# Fitting a helical minibinder to a Gemmata plasmid stabilization system protein

This site on the Gemmata plasmid stabilization system protein mixes aromatic rings with many arginines. Rings offer greasy surface, while each arginine puts a positive charge on a largely nonpolar stem. The chemical problem was where a binder should pair with charge and where it should bury surface. Every structure here was computed, and every verdict on binding is a prediction drawn from a modelled interface.

Target sequence: MKPVILHPEAETEIEDAADFYESRRTGYGERFRAEIEAALTQIGNVPTMFALHKGGPARRRLLNRFPFAVYFIERDAAAHVIAVVNQRRKPGYWLDRLNDV

Starting binder: SEEEFIENLEAELDEAVENGEVDEVAAKYNEALMEMGEETSEELQLAAIDASMDAEDRVDELKAQ

The two are predicted to dock like this:
Amino acid sequence: MKPVILHPEAETEIEDAADFYESRRTGYGERFRAEIEAALTQIGNVPTMFALHKGGPARRRLLNRFPFAVYFIERDAAAHVIAVVNQRRKPGYWLDRLNDV
Amino acid sequence: SEEEFIENLEAELDEAVENGEVDEVAAKYNEALMEMGEETSEELQLAAIDASMDAEDRVDELKAQ
Repeated sequence: MKPVILHPEAETEIEDAADFYESRRTGYGERFRAEIEAALTQIGNVPTMFALHKGGPARRRLLNRFPFAVYFIERDAAAHVIAVVNQRRKPGYWLDRLNDV
Repeated sequence: SEEEFIENLEAELDEAVENGEVDEVAAKYNEALMEMGEETSEELQLAAIDASMDAEDRVDELKAQ
């Protein structure tokens, strides 16, 4: 099992999404965080199970209930979560974050 | 249309509650939302989440019976 390291901006994206959904319905923030934790666990266990997204530098894990995707890269020592992306945002806004890992 | 999207999702979820396929249907429609991108409203996104959560709750209730 590889450690999973979140980019600070990806952490912020998780917190913002959870807060938004909790404001819409009691308990949705908690359910969002639970799906994220399950995704992170899968990423740490079998990071190469997820294909590279459209030939780009990162792999994508789509959440089941929430229209969000977890983008990450695999390194020798850890998997790095670069972004947690809402479906309404254009993919690739997070590419500059790769410079930090 | 966004109304059709939700109607189709809800219809498929109704079947999925009976078939045990809620995760698969929810993931299918999330992928469709990802492909639609910023052309969709926040209201559509939330309505789709609501539908999937309601279906999950219905499955949980059936298991508790």

The binder met the target with its second and third helices and the loop between them. Each mutant was built on, and compared with, the best design so far, called the reference. All changes were to the binder.

## Mutant 1: D57->W

I'd call D57->W neutral for predicted binding. The aspartate, in helix 3, had only grazed target R31, and tryptophan found no lasting partner. With little apparently lost or gained, the starting design remained the reference.

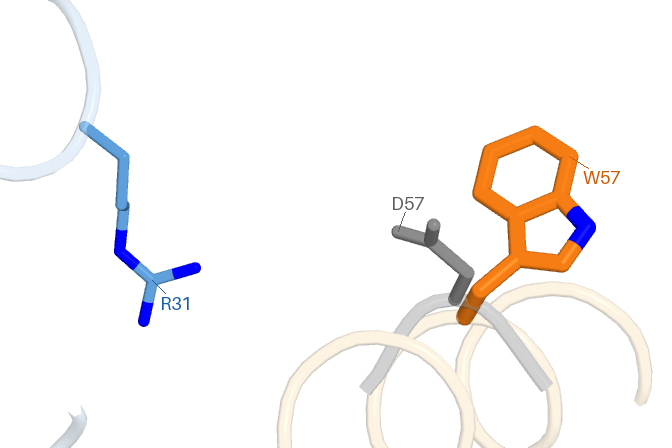
D57->W near target R31, with the old side chain gray, the new one orange and target residues blue. The close-ups each come from a single predicted structure, whose polar contacts are dashed; the description keeps to bonds found in a majority of the models.

## Mutant 2: E42->D, L44->Y, I49->F

The variant with E42->D, L44->Y and I49->F, all in helix 3, was a worse predicted binder than the reference and was dropped. It had no reliable pose. Binder E42 and L44 had contributed little contact, whereas I49 had nestled against target Y21, Y28, F66 and P67. A rigid ring may have crowded that patch, but no change was isolated.

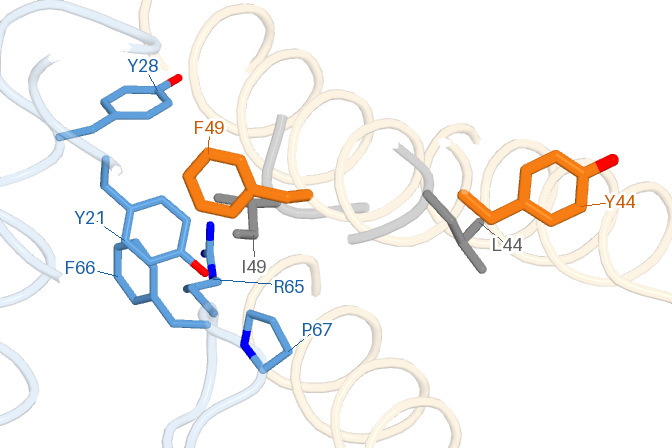
I49->F and L44->Y, with target Y21, Y28, R65, F66 and P67.

## Mutant 3: N30->D

With N30->D, the complex was predicted to form far less readily, and the change was discarded. The asparagine, in helix 2, had hydrogen bonded to the target backbone at L63, N64 and F66; the mutant could not be placed with confidence. Aspartate has nearly the same shape but cannot donate a side-chain hydrogen bond, and its charge would probably repel backbone carbonyls.

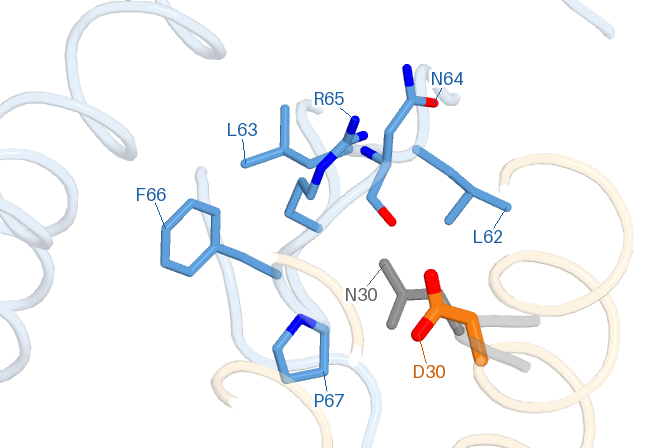
N30->D beside target residues L62 through P67.

## Mutant 4: E38->H

E38->H came out neutral for modelled binding and was not kept. The loop glutamate had rested against target R88 and K90, and histidine retained only R88, while binder M34 picked up target F68. The acid had formed no salt bridge, which may explain why its charge was dispensable.

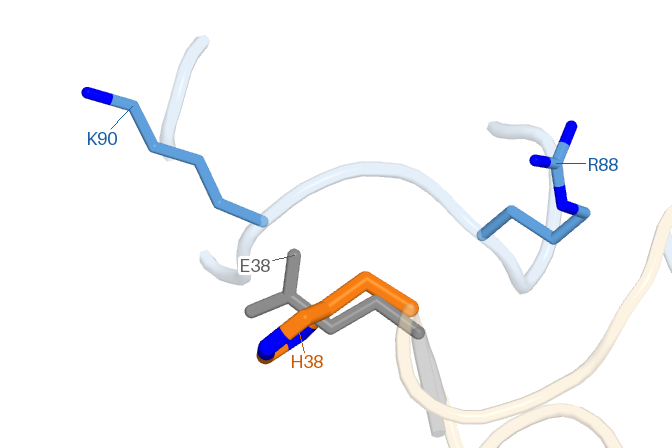
E38->H with target R88 and K90.

## Mutant 5: E56->L

The E56->L variant was a better predicted binder and became the reference. In helix 3, glutamate's salt bridges to target R31 and R65 gave way to leucine lying against R65. Elsewhere, binder A27 reached target N64 and binder D54 paired with target R25, though the loop contact with target R88 went. Covering an arginine's stem may have been worth more than exposed ion pairs, which compete with water.

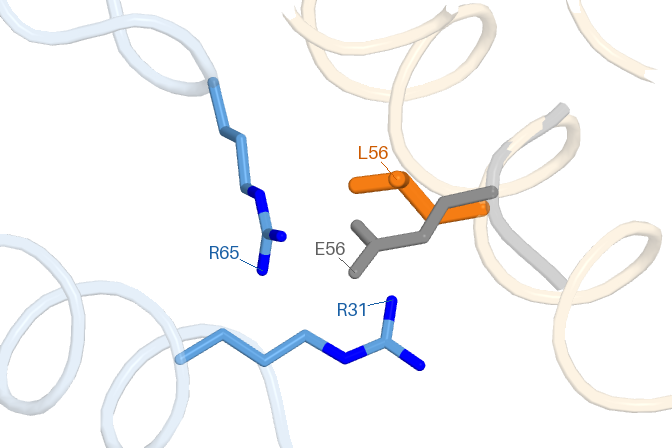
E56->L with target R31 and R65.

## Mutant 6: A27->Q, I49->L, D54->S

Given A27->Q, I49->L and D54->S, the complex was expected to form less readily, so the reference stood. Glutamine in helix 2 only brushed target N64, where alanine had sat closely. In helix 3, leucine kept the aromatic contacts but traded target P67 for R65, and serine gave up the salt bridge to target R25. Binder L33 also lost target Q87. Any of these could have mattered.

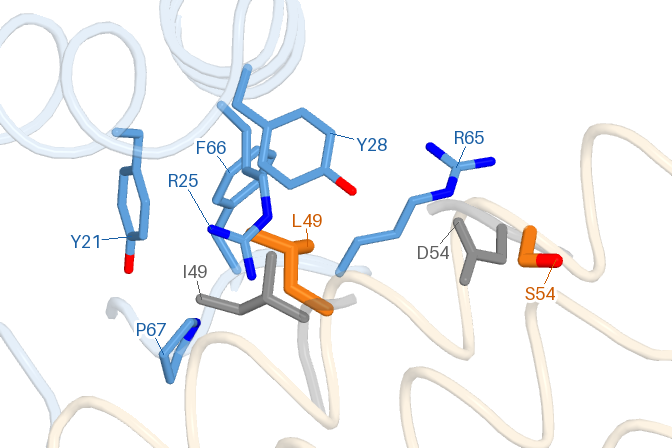
I49->L and D54->S, with target Y21, R25, Y28, R65, F66 and P67.

## Mutant 7: M53->Y

I'd call M53->Y a loser for predicted binding, and it was set aside. Tyrosine in helix 3 touched the same target residues as methionine: Y28, R31, R65 and F66. Farther away, binder M34 gained target P67 and F68, but binder L33 and G37 lost backbone hydrogen bonds to target Q87. The local contacts did not explain the result, although a poorly accommodated hydroxyl was one possibility.

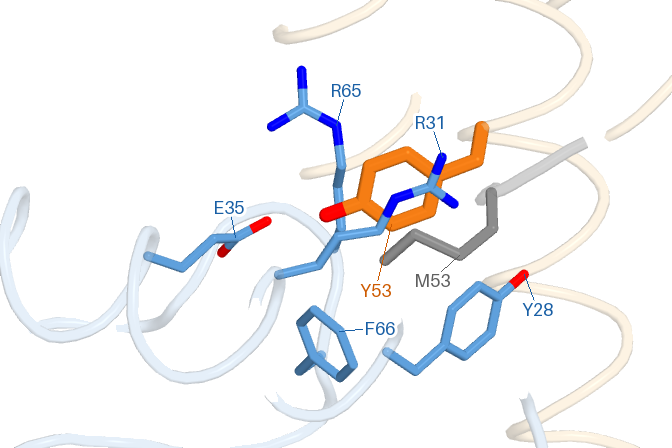
M53->Y with target Y28, R31, E35, R65 and F66.

## Mutant 8: A27->S, M34->L, M53->F

Combining A27->S, M34->L and M53->F gave a better predicted binder, and all three were carried forward. Residue 27 added a backbone-to-backbone hydrogen bond with target N64. Leucine 34, in helix 2, left target L62 and spread across P67, F68, N86 and Q87. Phenylalanine kept methionine's neighbours, and binder E42 gained target F20 and R24. The credit could not be divided, but a ring at 53 was evidently acceptable in this company.

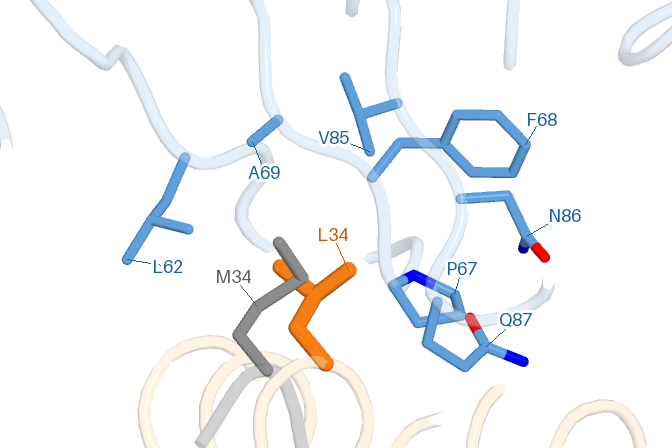
M34->L with target L62, P67, F68, A69, V85, N86 and Q87.

## Mutant 9: L34->P, L46->I, D50->N

After L34->P, L46->I and D50->N, the modelled complex formed far less readily, and none was retained. Proline kept only target Q87 from leucine's broad footprint. In helix 3, isoleucine added target F20 to Y21 and R24, while asparagine kept a hydrogen bond to target Y28 but reduced the R25 salt bridge to a hydrogen bond. Proline, which disrupts helices, was a natural suspect, though it was never tested alone.

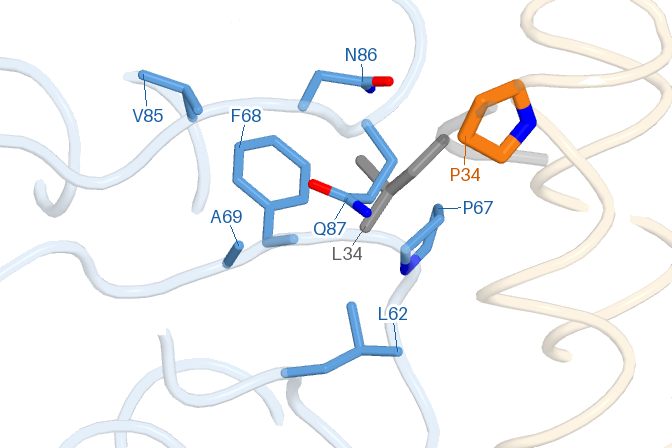
L34->P with target L62, P67, F68, A69, V85, N86 and Q87.

## Mutant 10: L46->Y

L46->Y counted as a loser for computed binding and was dropped. Tyrosine kept leucine's contacts with target Y21 and R24 and reached F20, which binder E42 lost. Binder D57 gained a salt bridge to target R31. The contacts offered no clear cause, but as with isoleucine here, reaching F20 did not accompany an improvement.

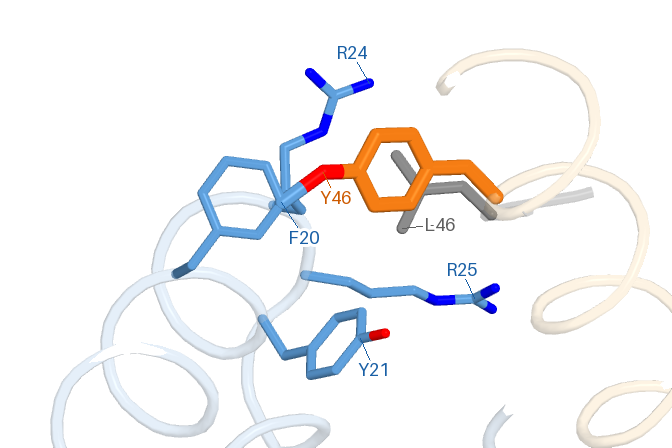
L46->Y with target F20, Y21, R24 and R25.

## Mutant 11: E42->S

The E42->S variant was predicted to bind about as well as the reference, which stayed. Glutamate, early in helix 3, had lain against target F20 and paired with R24; serine merely skimmed these and R88. That salt bridge seemed to be worth little.

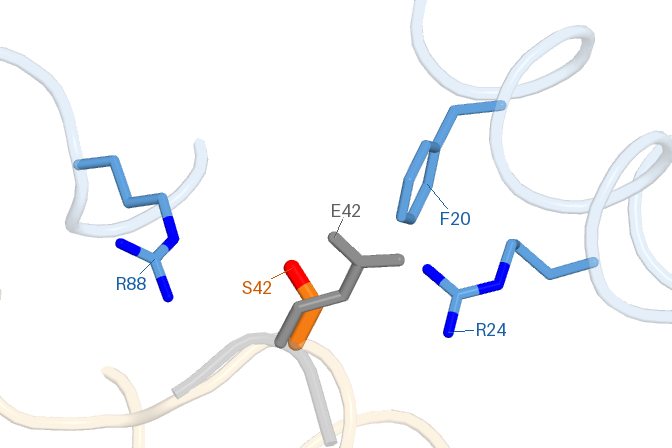
E42->S with target F20, R24 and R88.

## Mutant 12: T40->P, S41->D, Q45->M

With T40->P, S41->D and Q45->M, the complex was expected to form far less readily, so the set was discarded. In the loop, proline pressed against target Q87, which threonine had only grazed, and aspartate lost serine's faint contact with target R88. Methionine in helix 3 kept target P67 but lost glutamine's hydrogen bond to Q87, and binder L34 also parted from Q87. Proline may have constrained the loop badly, but the changes were not separated.

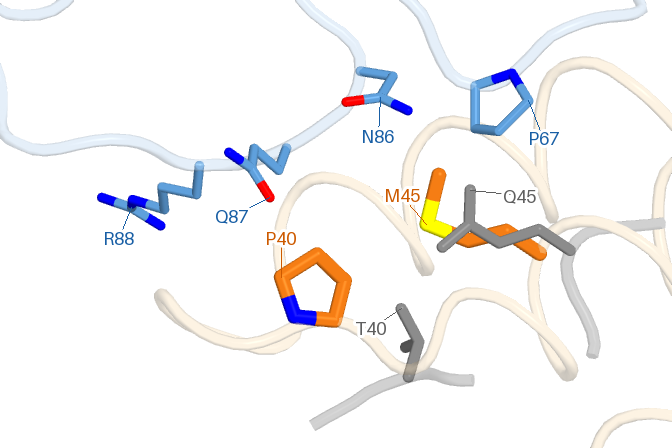
Q45->M and T40->P, with target P67, N86, Q87 and R88.

## Mutant 13: E42->Q

I'd call E42->Q neutral for predicted binding, leaving the reference unchanged. Glutamine kept target F20 and touched R88, without the salt bridge to R24. Together with serine, it suggested that this position needed no charge.

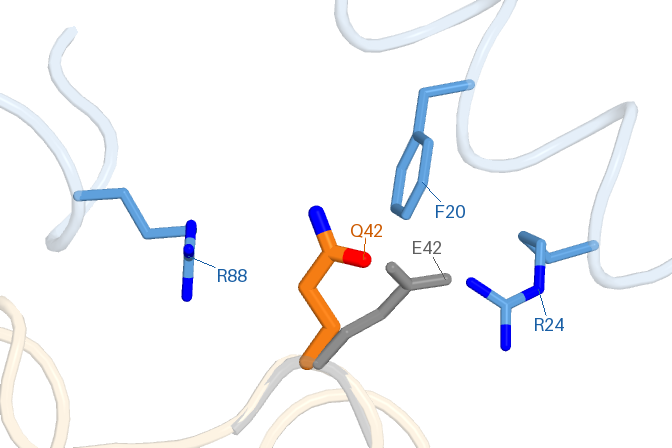
E42->Q with target F20, R24 and R88.

## Mutant 14: A26->L

The A26->L variant was a better modelled binder and became the reference. Alanine in helix 2 had scarcely reached target N64, whereas leucine lay along R65, plausibly covering more of its stem. Binder E38 gained a backbone hydrogen bond with target Q87 and contacts with R88 and K90. Those gains apparently outweighed binder S27 leaving target N64 and binder E31 losing its salt bridge to target R60.

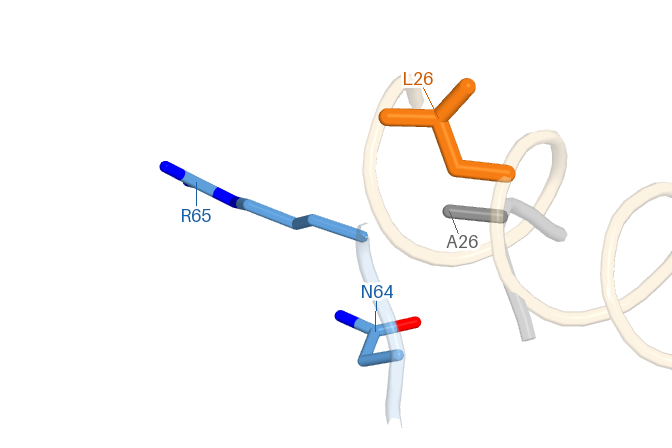
A26->L with target N64 and R65.

## Mutant 15: D57->E

Given D57->E, the complex was predicted to form far less readily, and aspartate stayed. By now D57 paired with target R25 and both hydrogen bonded to and rested against Y28. Glutamate paired with target R31 instead, the pose shifted, and binder L26 and N30 lost their hold on target R65. The extra methylene probably spoiled a short-range fit that had not existed when tryptophan was tolerated.

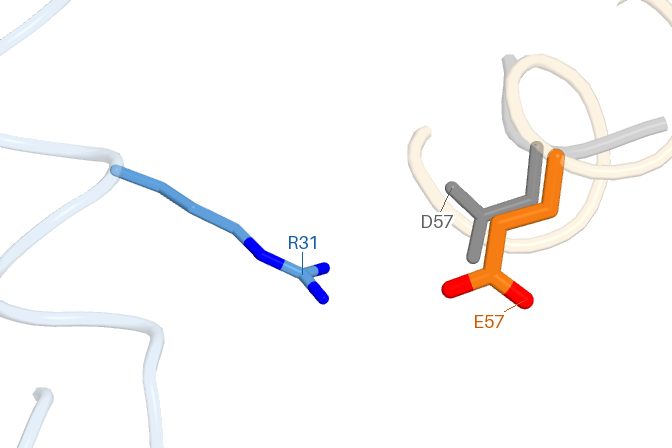
D57->E near target R31, with the old binder laid onto the new pose.

## Mutant 16: T40->V

T40->V was a winner for predicted binding and was adopted. Like threonine in this reference, valine sat against target Q87 and made a backbone hydrogen bond to R88, although binder E38 lost R88. No new contact explained the gain. Replacing a hydroxyl with a methyl may have eased burial while preserving the branched shape and the backbone NH that proline lacks.

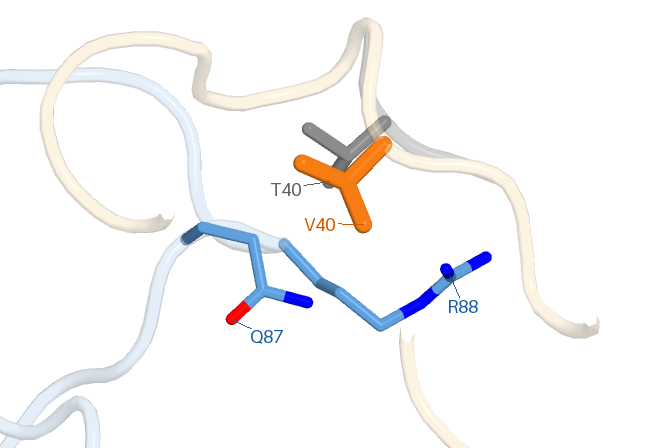
T40->V with target Q87 and R88.

## Mutant 17: Q45->M

The Q45->M variant was as good a predicted binder as the reference and was not kept. Glutamine by then only brushed target N86, Q87 and R88, and methionine settled against R88. This hinted that the loop changes had hurt mutant 12, though glutamine had been more engaged in that earlier reference.

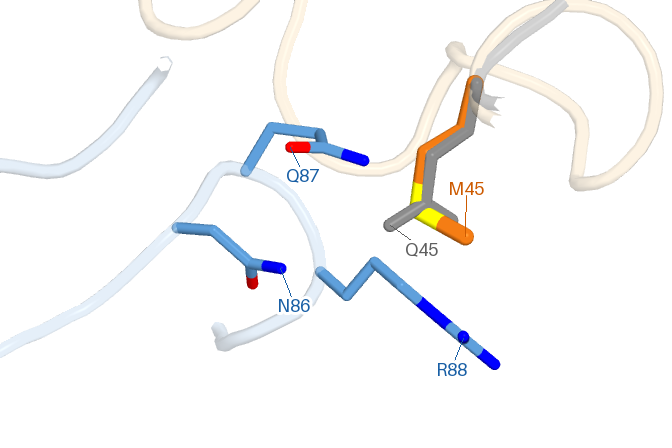
Q45->M with target N86, Q87 and R88.

## The resulting design

The best design was mutant 16, carrying A26->L, A27->S, M34->L, T40->V, M53->F and E56->L. It had a confidently modelled interface and was predicted to bind far better than the start.

Final binder: SEEEFIENLEAELDEAVENGEVDEVLSKYNEALLEMGEEVSEELQLAAIDASFDALDRVDELKAQ

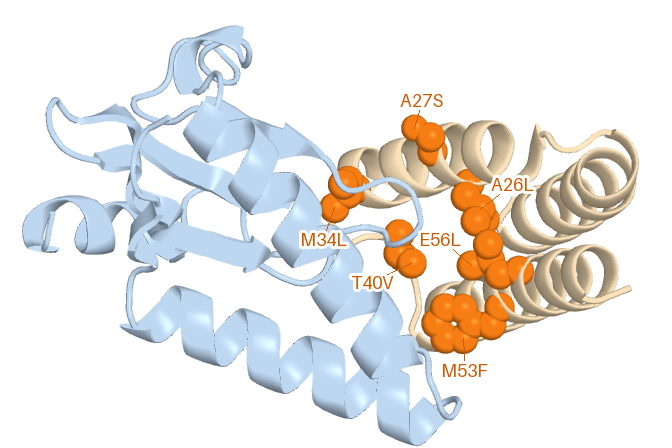
The whole final complex, with the target pale blue, the binder pale orange and side chains that differ from the start as orange spheres.

## What this target wants

The predictions favored a nonpolar centre with precisely placed polar anchors. Leucines at binder positions 26 and 56 covered target R65, and valine at 40 suited target Q87. Binder L46, I49 and F53 lay across the target's F20, Y21, R24, Y28 and F66, while binder L34 covered the surface formed by target P67, F68, N86 and Q87. The evidence for L34, I49 and F53 came only from contacts and combined changes.

The clearest polar requirements were a neutral amide at binder 30, facing the target backbone around N64, and a short acid at 57 once it had engaged target R25 and Y28. Binder D23, E35, D50, D54 and D60 paired with target R65, R60, R24, R25 and R31 respectively, but none was tested alone. Positions 38, 42 and 45 tolerated the single changes tried.

The models argued against aspartate at 30, glutamate at 57 and tyrosine at 46 or 53, and less directly against proline at 34 or 40. A nearby arginine was not enough reason to choose an acid, since around target R65 the predictions favored leucine.